Client: What is the target, and where is the site?

Consultant: It is GreA, a bacterial transcription elongation factor, from the SAR202 cluster. The site spans helices, strands and loops and mixes hydrophobic, polar and charged side chains.

Client: The target sequence is MHSGSQLSQEGYDRLVAQLEDLKDQRALVLEDIKRAMADKDFRENAPLDAAKDQQGIIELRIRELEASINNAQILPVGASSKVARSSVGAKITLKDTNSGKTVAYTLVDVREADVTEGKISTTSPVGQALLDRSVGDEVTINVPKGTLRYQVQRITGIS

The starting design, a 70-residue minibinder, is SRRLMRIIKSLAKAIIREAPSPEEAQADMEEIAFGSENEEEIIEDLIEYLISIVGEERARRIVREILAAQ

Modelled complex:
């Protein structure tokens, strides 16, 4: 039994990031082509040939990534686990109901917690508020600066 | 920015080192990060938190060391 046609949220995000990087590379190659074409002699223009070769490689990779992204089915939970509630290891995507901003955090053991990487300890009050949640749940978190209200939009985990 | 994130990481490490309860300090830092709009605000709040656990004079020394190391 195999579910290799499905994609975790982290896998999806990685593909989108790769696509954006390739689009940036494409822009640079386009500038190289423009410079080479300004030379006005195309018969023996090695810089133009090299830029066109690179363009072809980049375009193919872009089309392959776009196809993978377009055909992806993002699981509400980890790629090989049943529909589940949030637990240790899960990445939870939240929408701030006031501002509409979306943020994502990963629930981890306290020893792996790192606020700069969005890793929230499951033993902390913030982590406890995000545990055992399902998509669609509203979560209220009280912090010194006020009350934060989120709606759980997505839960991705690792099987 | 990368520099601001390095400062935040250094502040967080210092707070864990200095705190009487590393677990409580981690939880408090999560609340600070969750409630903040940007990296500069996180830094300001982490410095205030550091002051609350070690006092202004020691906190100032720690911050100077962190900035000098950047």
């Amino acid at each position: 039994m195999h579910s290799g046609s499905q994609l975790s949220q982290e896998g999806y995000d990685r593909l989108v990031a790769q696509l954006e990087d390739l689009k940036d590379q494409r822009a640079l190659v386009l500038e190289d082509i423009k410079r080479a074409m300004a030379d006005k002699d195309f018969r023996e223009n090695a810089p133009l040939d090299a830029a066109k070769d690179q363009q072809g490689i980049i375009e193919l990779r872009i089309r392959e990534l776009e196809a993978s992204i377009n055909n992806a089915q993002i699981l509400p939970v980890g790629a090989s686990s049943k529909v589940a509630r949030s637990s240790v290891g899960a990445k939870i995507t939240l929408k701030d109901t006031n501002s509409g901003k979306t943020v994502a955090y990963t629930l981890v053991d306290v020893r792996e917690a790192d606020v700069t990487e969005g890793k929230i300890s499951t033993t902390s009050p913030v982590g406890q508020a995000l545990l055992d949640r399902s998509v669609g749940d509203e979560v209220t978190i009280n912090v010194p600066k006020g009350t934060l209200r989120y709606q759980v939009q997505r839960i991705t985990g690792i099987s | 920015s990368r520099r601001l994130m390095r400062i935040i990481k250094s502040l967080a490490k210092a707070i864990i080192r200095e705190a009487p309860s590393p677990e409580e300090a981690q939880a408090d830092m999560e609340e600070i990060a969750f409630g903040s709009e940007n990296e500069e605000e996180i830094i300001e709040d982490l410095i205030e938190y550091l002051i609350s656990i070690v006092g202004e004079e020691r906190a100032r020394r720690i911050v100077r060391e962190i900035l000098a190391a950047q």

Consultant: All structures and binding outcomes here are computed, and none has been measured. Each mutant carries one substitution and is compared with the template, meaning the best design so far.

Client: Tell me plainly whether E30I helps or harms binding.

Consultant: It harms predicted binding. The binder's E30, in helix 2, rests against target V115 and I120 and hydrogen-bonds to S124 and the backbone of S121. Isoleucine's side chain cannot form those bonds, which may be the cost, though the mutant has no reliable pose to inspect.

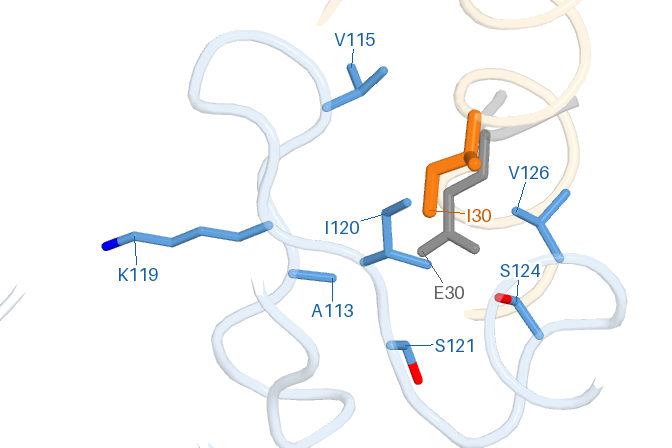
E30I near target V115, I120, S121 and S124, with the old side chain gray, the new one orange and the target's residues blue. Only one of the repeated predictions is pictured each time, with dashes for its possible hydrogen bonds; the text counts only contacts that most of the models share.

Client: Is E30L worse at binding than the template?

Consultant: Yes, far worse in the prediction, and again the binder cannot be placed with confidence. Leucine is more compact at its base than isoleucine but equally nonpolar, so it presumably leaves the target's serines without a partner.

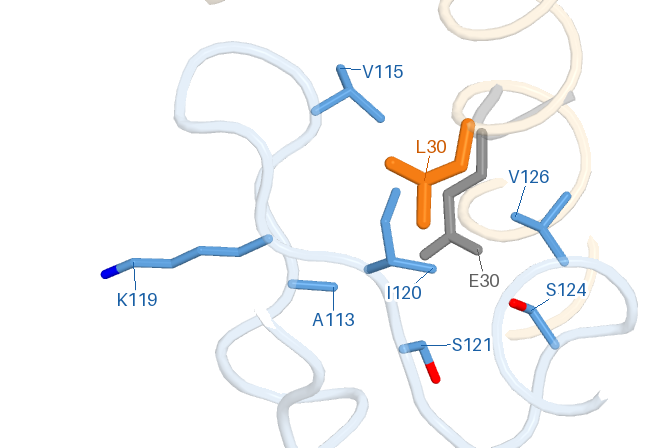
E30L laid onto the earlier design's pose, near target V115, I120, S121 and S124.

Client: Is E31S predicted to be the better binder?

Consultant: Yes, predicted better, so it becomes the template. The binder's E31, in helix 2, presses on target V143 and P144, whereas serine only grazes them and V126. Binder F34 also gains contact with target L130. Removing a charge from nonpolar surroundings may let that phenylalanine settle in.

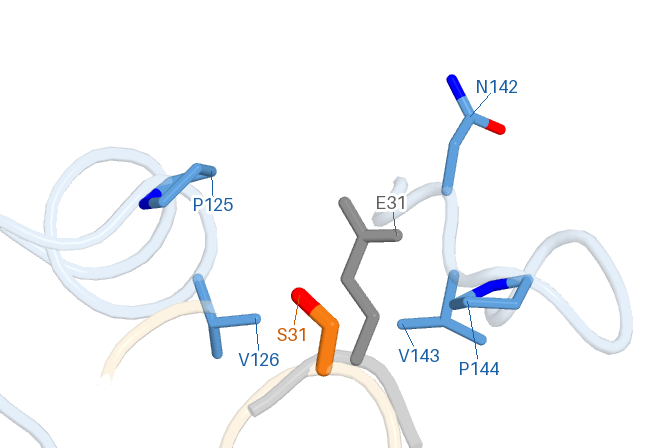
E31S near target V126, V143 and P144.

Client: Does binding get worse or better with Q26I?

Consultant: Most likely neither, by the prediction, so the template stays. The binder's Q26, in helix 2, lies against target A113. Isoleucine leans on target V110 instead, as does binder E23, apparently an even trade.

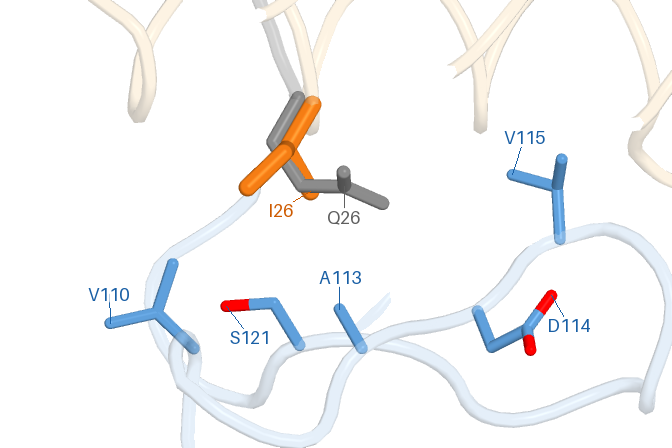
Q26I near target V110 and A113.

Client: Give me a call on Q26Y: keep, cut or indifferent?

Consultant: Cut; predicted binding worsens sharply. The bulky ring may not fit where glutamine meets target A113, but without a dependable pose that is a guess.

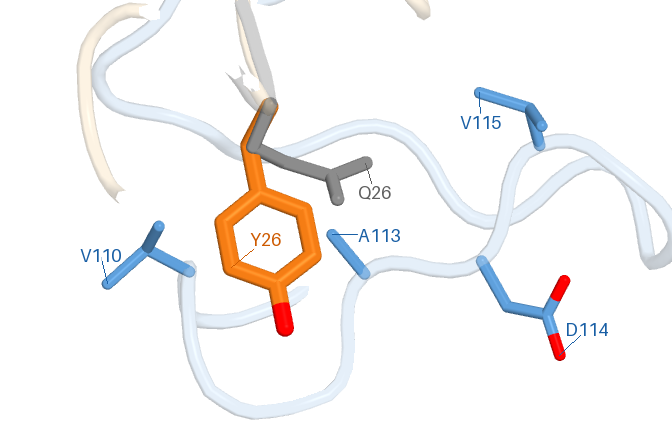
Q26Y laid onto the earlier design's pose, near target V110, A113, D114 and V115.

Client: Does S36G help or harm?

Consultant: It harms predicted binding badly. The binder's S36, in a loop, only brushes target K145, and glycine makes no lasting contact. Elsewhere, binder K9 loses target T116 and binder F34 loses target L130. Glycine's flexibility may loosen the loop that positions the helices.

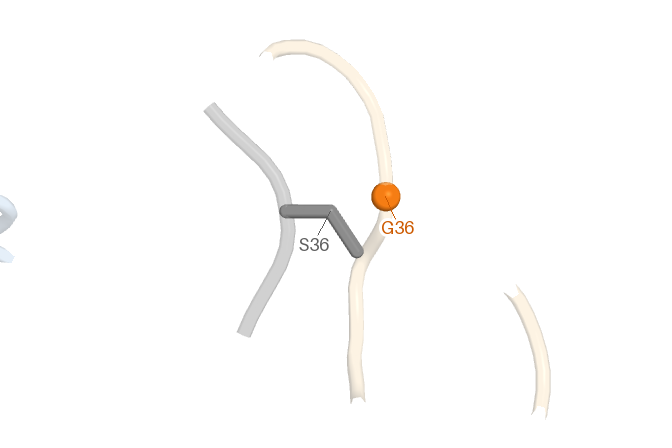
S36G, with the old binder laid onto the new pose and no target residue close enough to draw.

Client: Is M5T worse at binding than the template?

Consultant: No, it is predicted to be better, and the new template carries both M5T and E31S. In the binder's helix 1, methionine and threonine both sit against target T116. A shorter, partly polar side chain may suit that neighbor, but the contacts do not explain the gain.

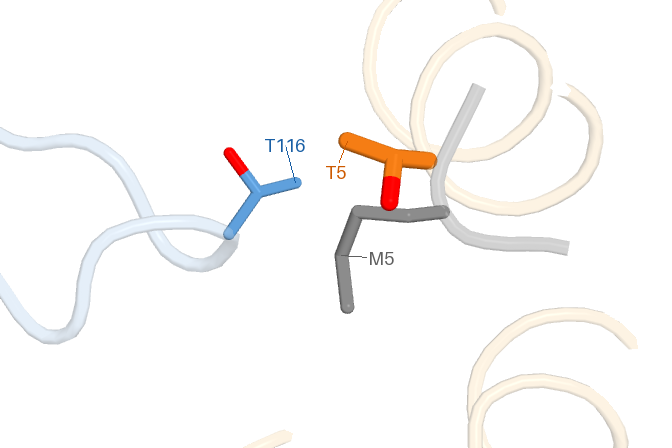
M5T beside target T116.

Client: Is K9F predicted to be the better binder?

Consultant: No, predicted much worse. The binder's K9, in helix 1, lies along target T116, while phenylalanine just skims T116 and D114. With target D114 and E117 nearby, a flexible, positive side chain probably suits this acidic patch better than an aromatic ring.

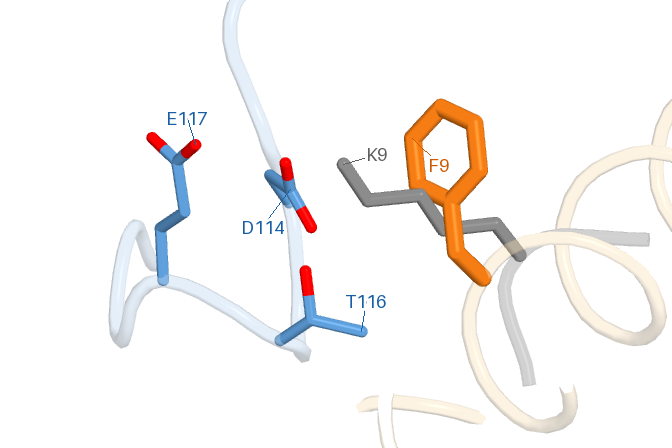
K9F near target D114, T116 and E117.

Client: Can you tell me whether binding gets worse or better with E23I?

Consultant: Neither, according to the prediction, and the template stands. Glutamate and isoleucine at this spot in the binder's helix 2 both make only glancing contact with target T123, so their chemistry seems to matter little.

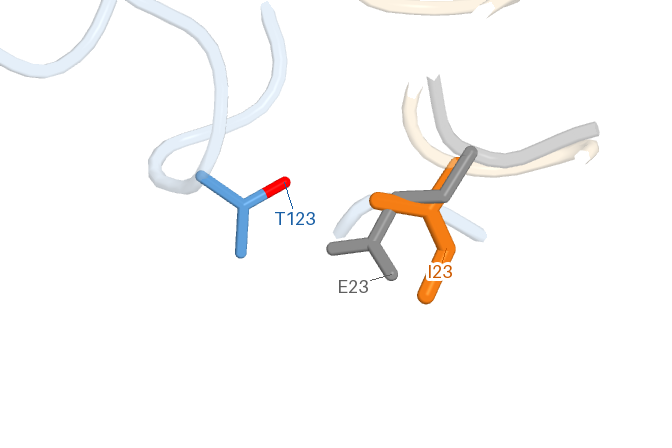
E23I beside target T123.

Client: Keep, cut or indifferent on Q26N?

Consultant: Cut; computed binding falls steeply. Asparagine keeps the amide but is a carbon shorter, and it scarcely reaches target A113 and S121. Binder T5, E30 and A33 also lose their packing against target T116, S121 and V115, respectively. The shortening seems to disturb how the whole binder sits.

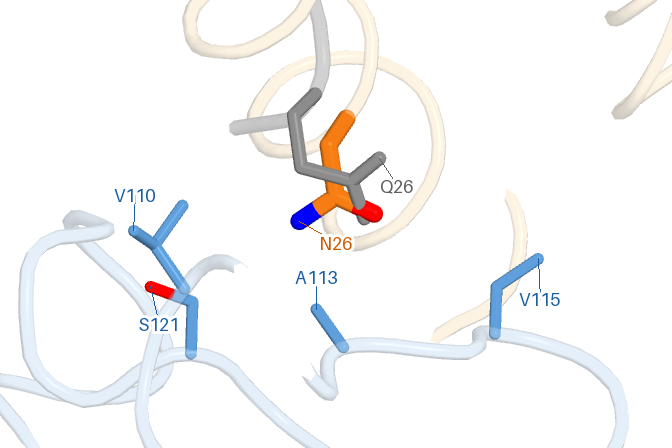
Q26N near target A113, V115 and S121.

Client: Plainly, does E30F help or harm?

Consultant: It is predicted to do great harm, and no trustworthy pose emerges. In this template, binder E30 nestles against target V115, I120 and S121 and hydrogen-bonds to S124 and to both the backbone and side chain of S121. Phenylalanine probably adds crowding to the loss of those bonds.

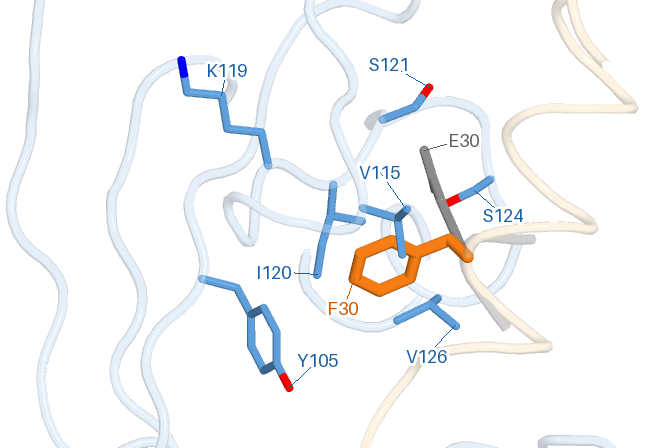
E30F near target V115, I120, S121 and S124.

Client: Is E30D a worse binder than the template?

Consultant: Yes, predicted worse. Aspartate still bonds to target S124 and the S121 backbone and touches I120, but it loses the packing on V115 and S121 and the bond to the S121 side chain. Binder Q26 picks up target V110 without making up the loss. The site appears to need glutamate's reach as well as its carboxylate.

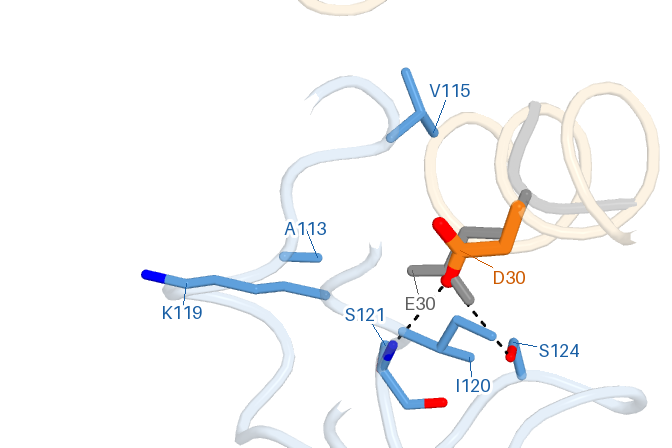
E30D near target V115, I120, S121 and S124.

Client: Is I42F predicted to bind better?

Consultant: Yes, predicted better, so it joins M5T and E31S in the template. The binder's I42, in helix 3, has no consistent target contact, and phenylalanine only brushes target V115. However, binder F34 gains target L94, and binder E37 gains a backbone hydrogen bond with target K101. Binder T5 and K9 slip off target T116, and binder E30 packs less against target S121. The larger ring may act indirectly, shifting how the binder docks.

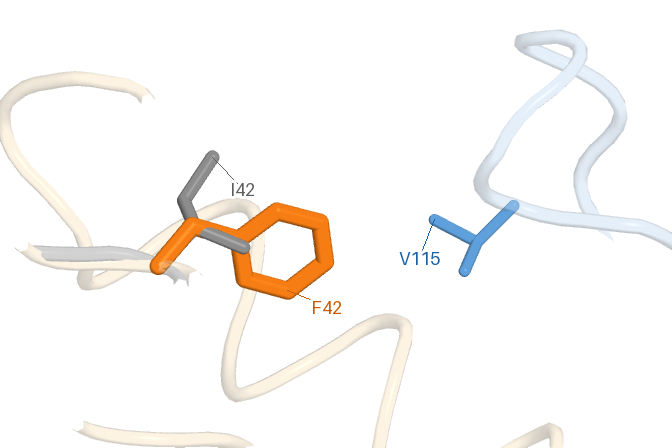
I42F near target V115, with the old binder laid onto the new pose.

Client: Does binding get worse or better with A33L?

Consultant: Most likely neither; the predictions are comparable and alanine stays. The binder's A33, in helix 2, lightly touches target Y105 and V115, while leucine settles against Y105. Binder K9, M29 and F34 gain target T116, V115 and I120, respectively, but F34 gives up L94. Added contact does not necessarily improve a design.

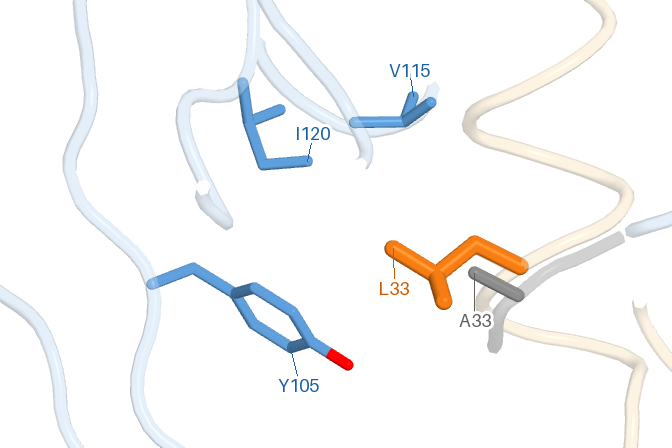
A33L near target Y105, V115 and I120.

Client: What is your call on R2P: keep, cut or indifferent?

Consultant: Indifferent; predicted binding is flat, so the template is unchanged. The binder's R2 hardly meets target D24, and proline makes no regular contact. There seems little to lose here, and the start of helix 1 is a place where proline is generally tolerated.

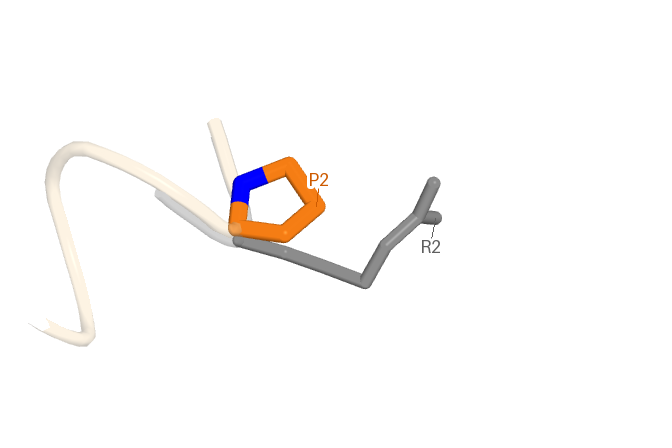
R2P, with the old binder laid onto the new pose and no target residue close enough to draw.

Client: Tell me plainly whether Q26L helps or harms.

Consultant: It harms predicted binding greatly. Binder Q26 now contacts target A113 and D114, and leucine keeps only A113, although binder K9 gains target T116 and binder F34 gains target I120. Lost polarity alone is an unlikely reason, since isoleucine is tolerated in an earlier template and asparagine fares poorly. Exact shape may matter, but the contacts leave the size of the drop unexplained.

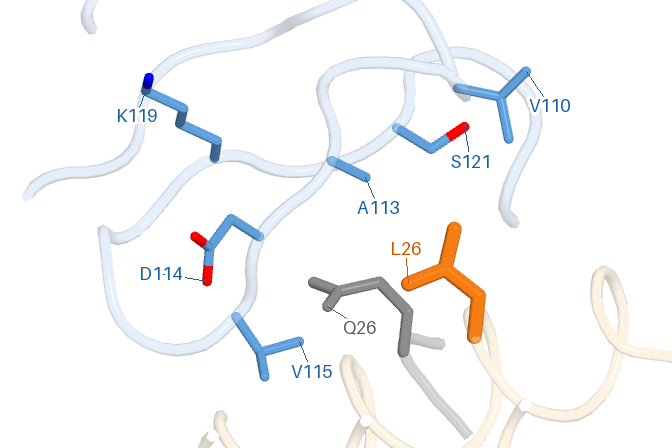
Q26L near target V110, A113 and D114.

Client: Which design is best overall?

Consultant: The one with M5T, E31S and I42F. It is predicted to bind far better than the start, with a confidently modelled interface. Its sequence is SRRLTRIIKSLAKAIIREAPSPEEAQADMESIAFGSENEEEFIEDLIEYLISIVGEERARRIVREILAAQ

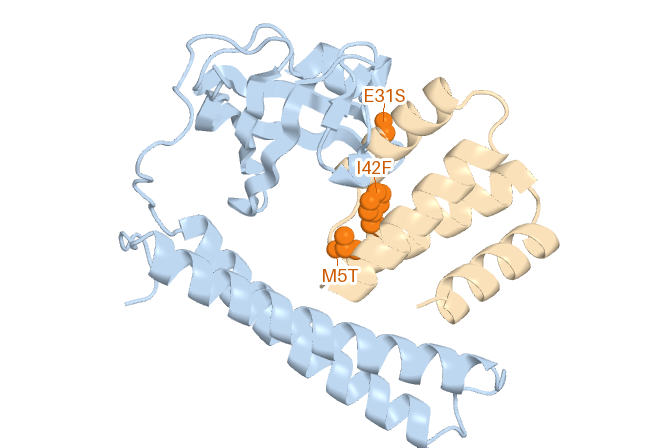
The final complex, with the target pale blue, the binder pale orange and the side chains that differ from the start as orange spheres.

Client: What does this target want from a binder?

Consultant: The predictions favor an interface centered on helix 2, with polar and hydrophobic anchors. Binder position 30 wants glutamate, long enough to lie against target V115, I120 and V126 while bonding to S121 and S124. Binder F34 fits a hydrophobic patch of target L94, Y105, V126, I141 and Y150, although no mutant tests it directly. Nearby, small serine suits binder position 31, and glutamine suits 26, where isoleucine is the only tolerated alternative tried.

Around that center, the predictions favor threonine at binder position 5, phenylalanine at 42 and lysine at 9, which forms a salt bridge with target E117 in the final model. Binder E41 and D45, also untested, pair with target K145. Binder positions 2, 23 and 33 accept the changes tried without predicted gain. The predictions argue against nonpolar or shorter side chains at 30, tyrosine, asparagine or leucine at 26, phenylalanine at 9 and glycine at loop position 36.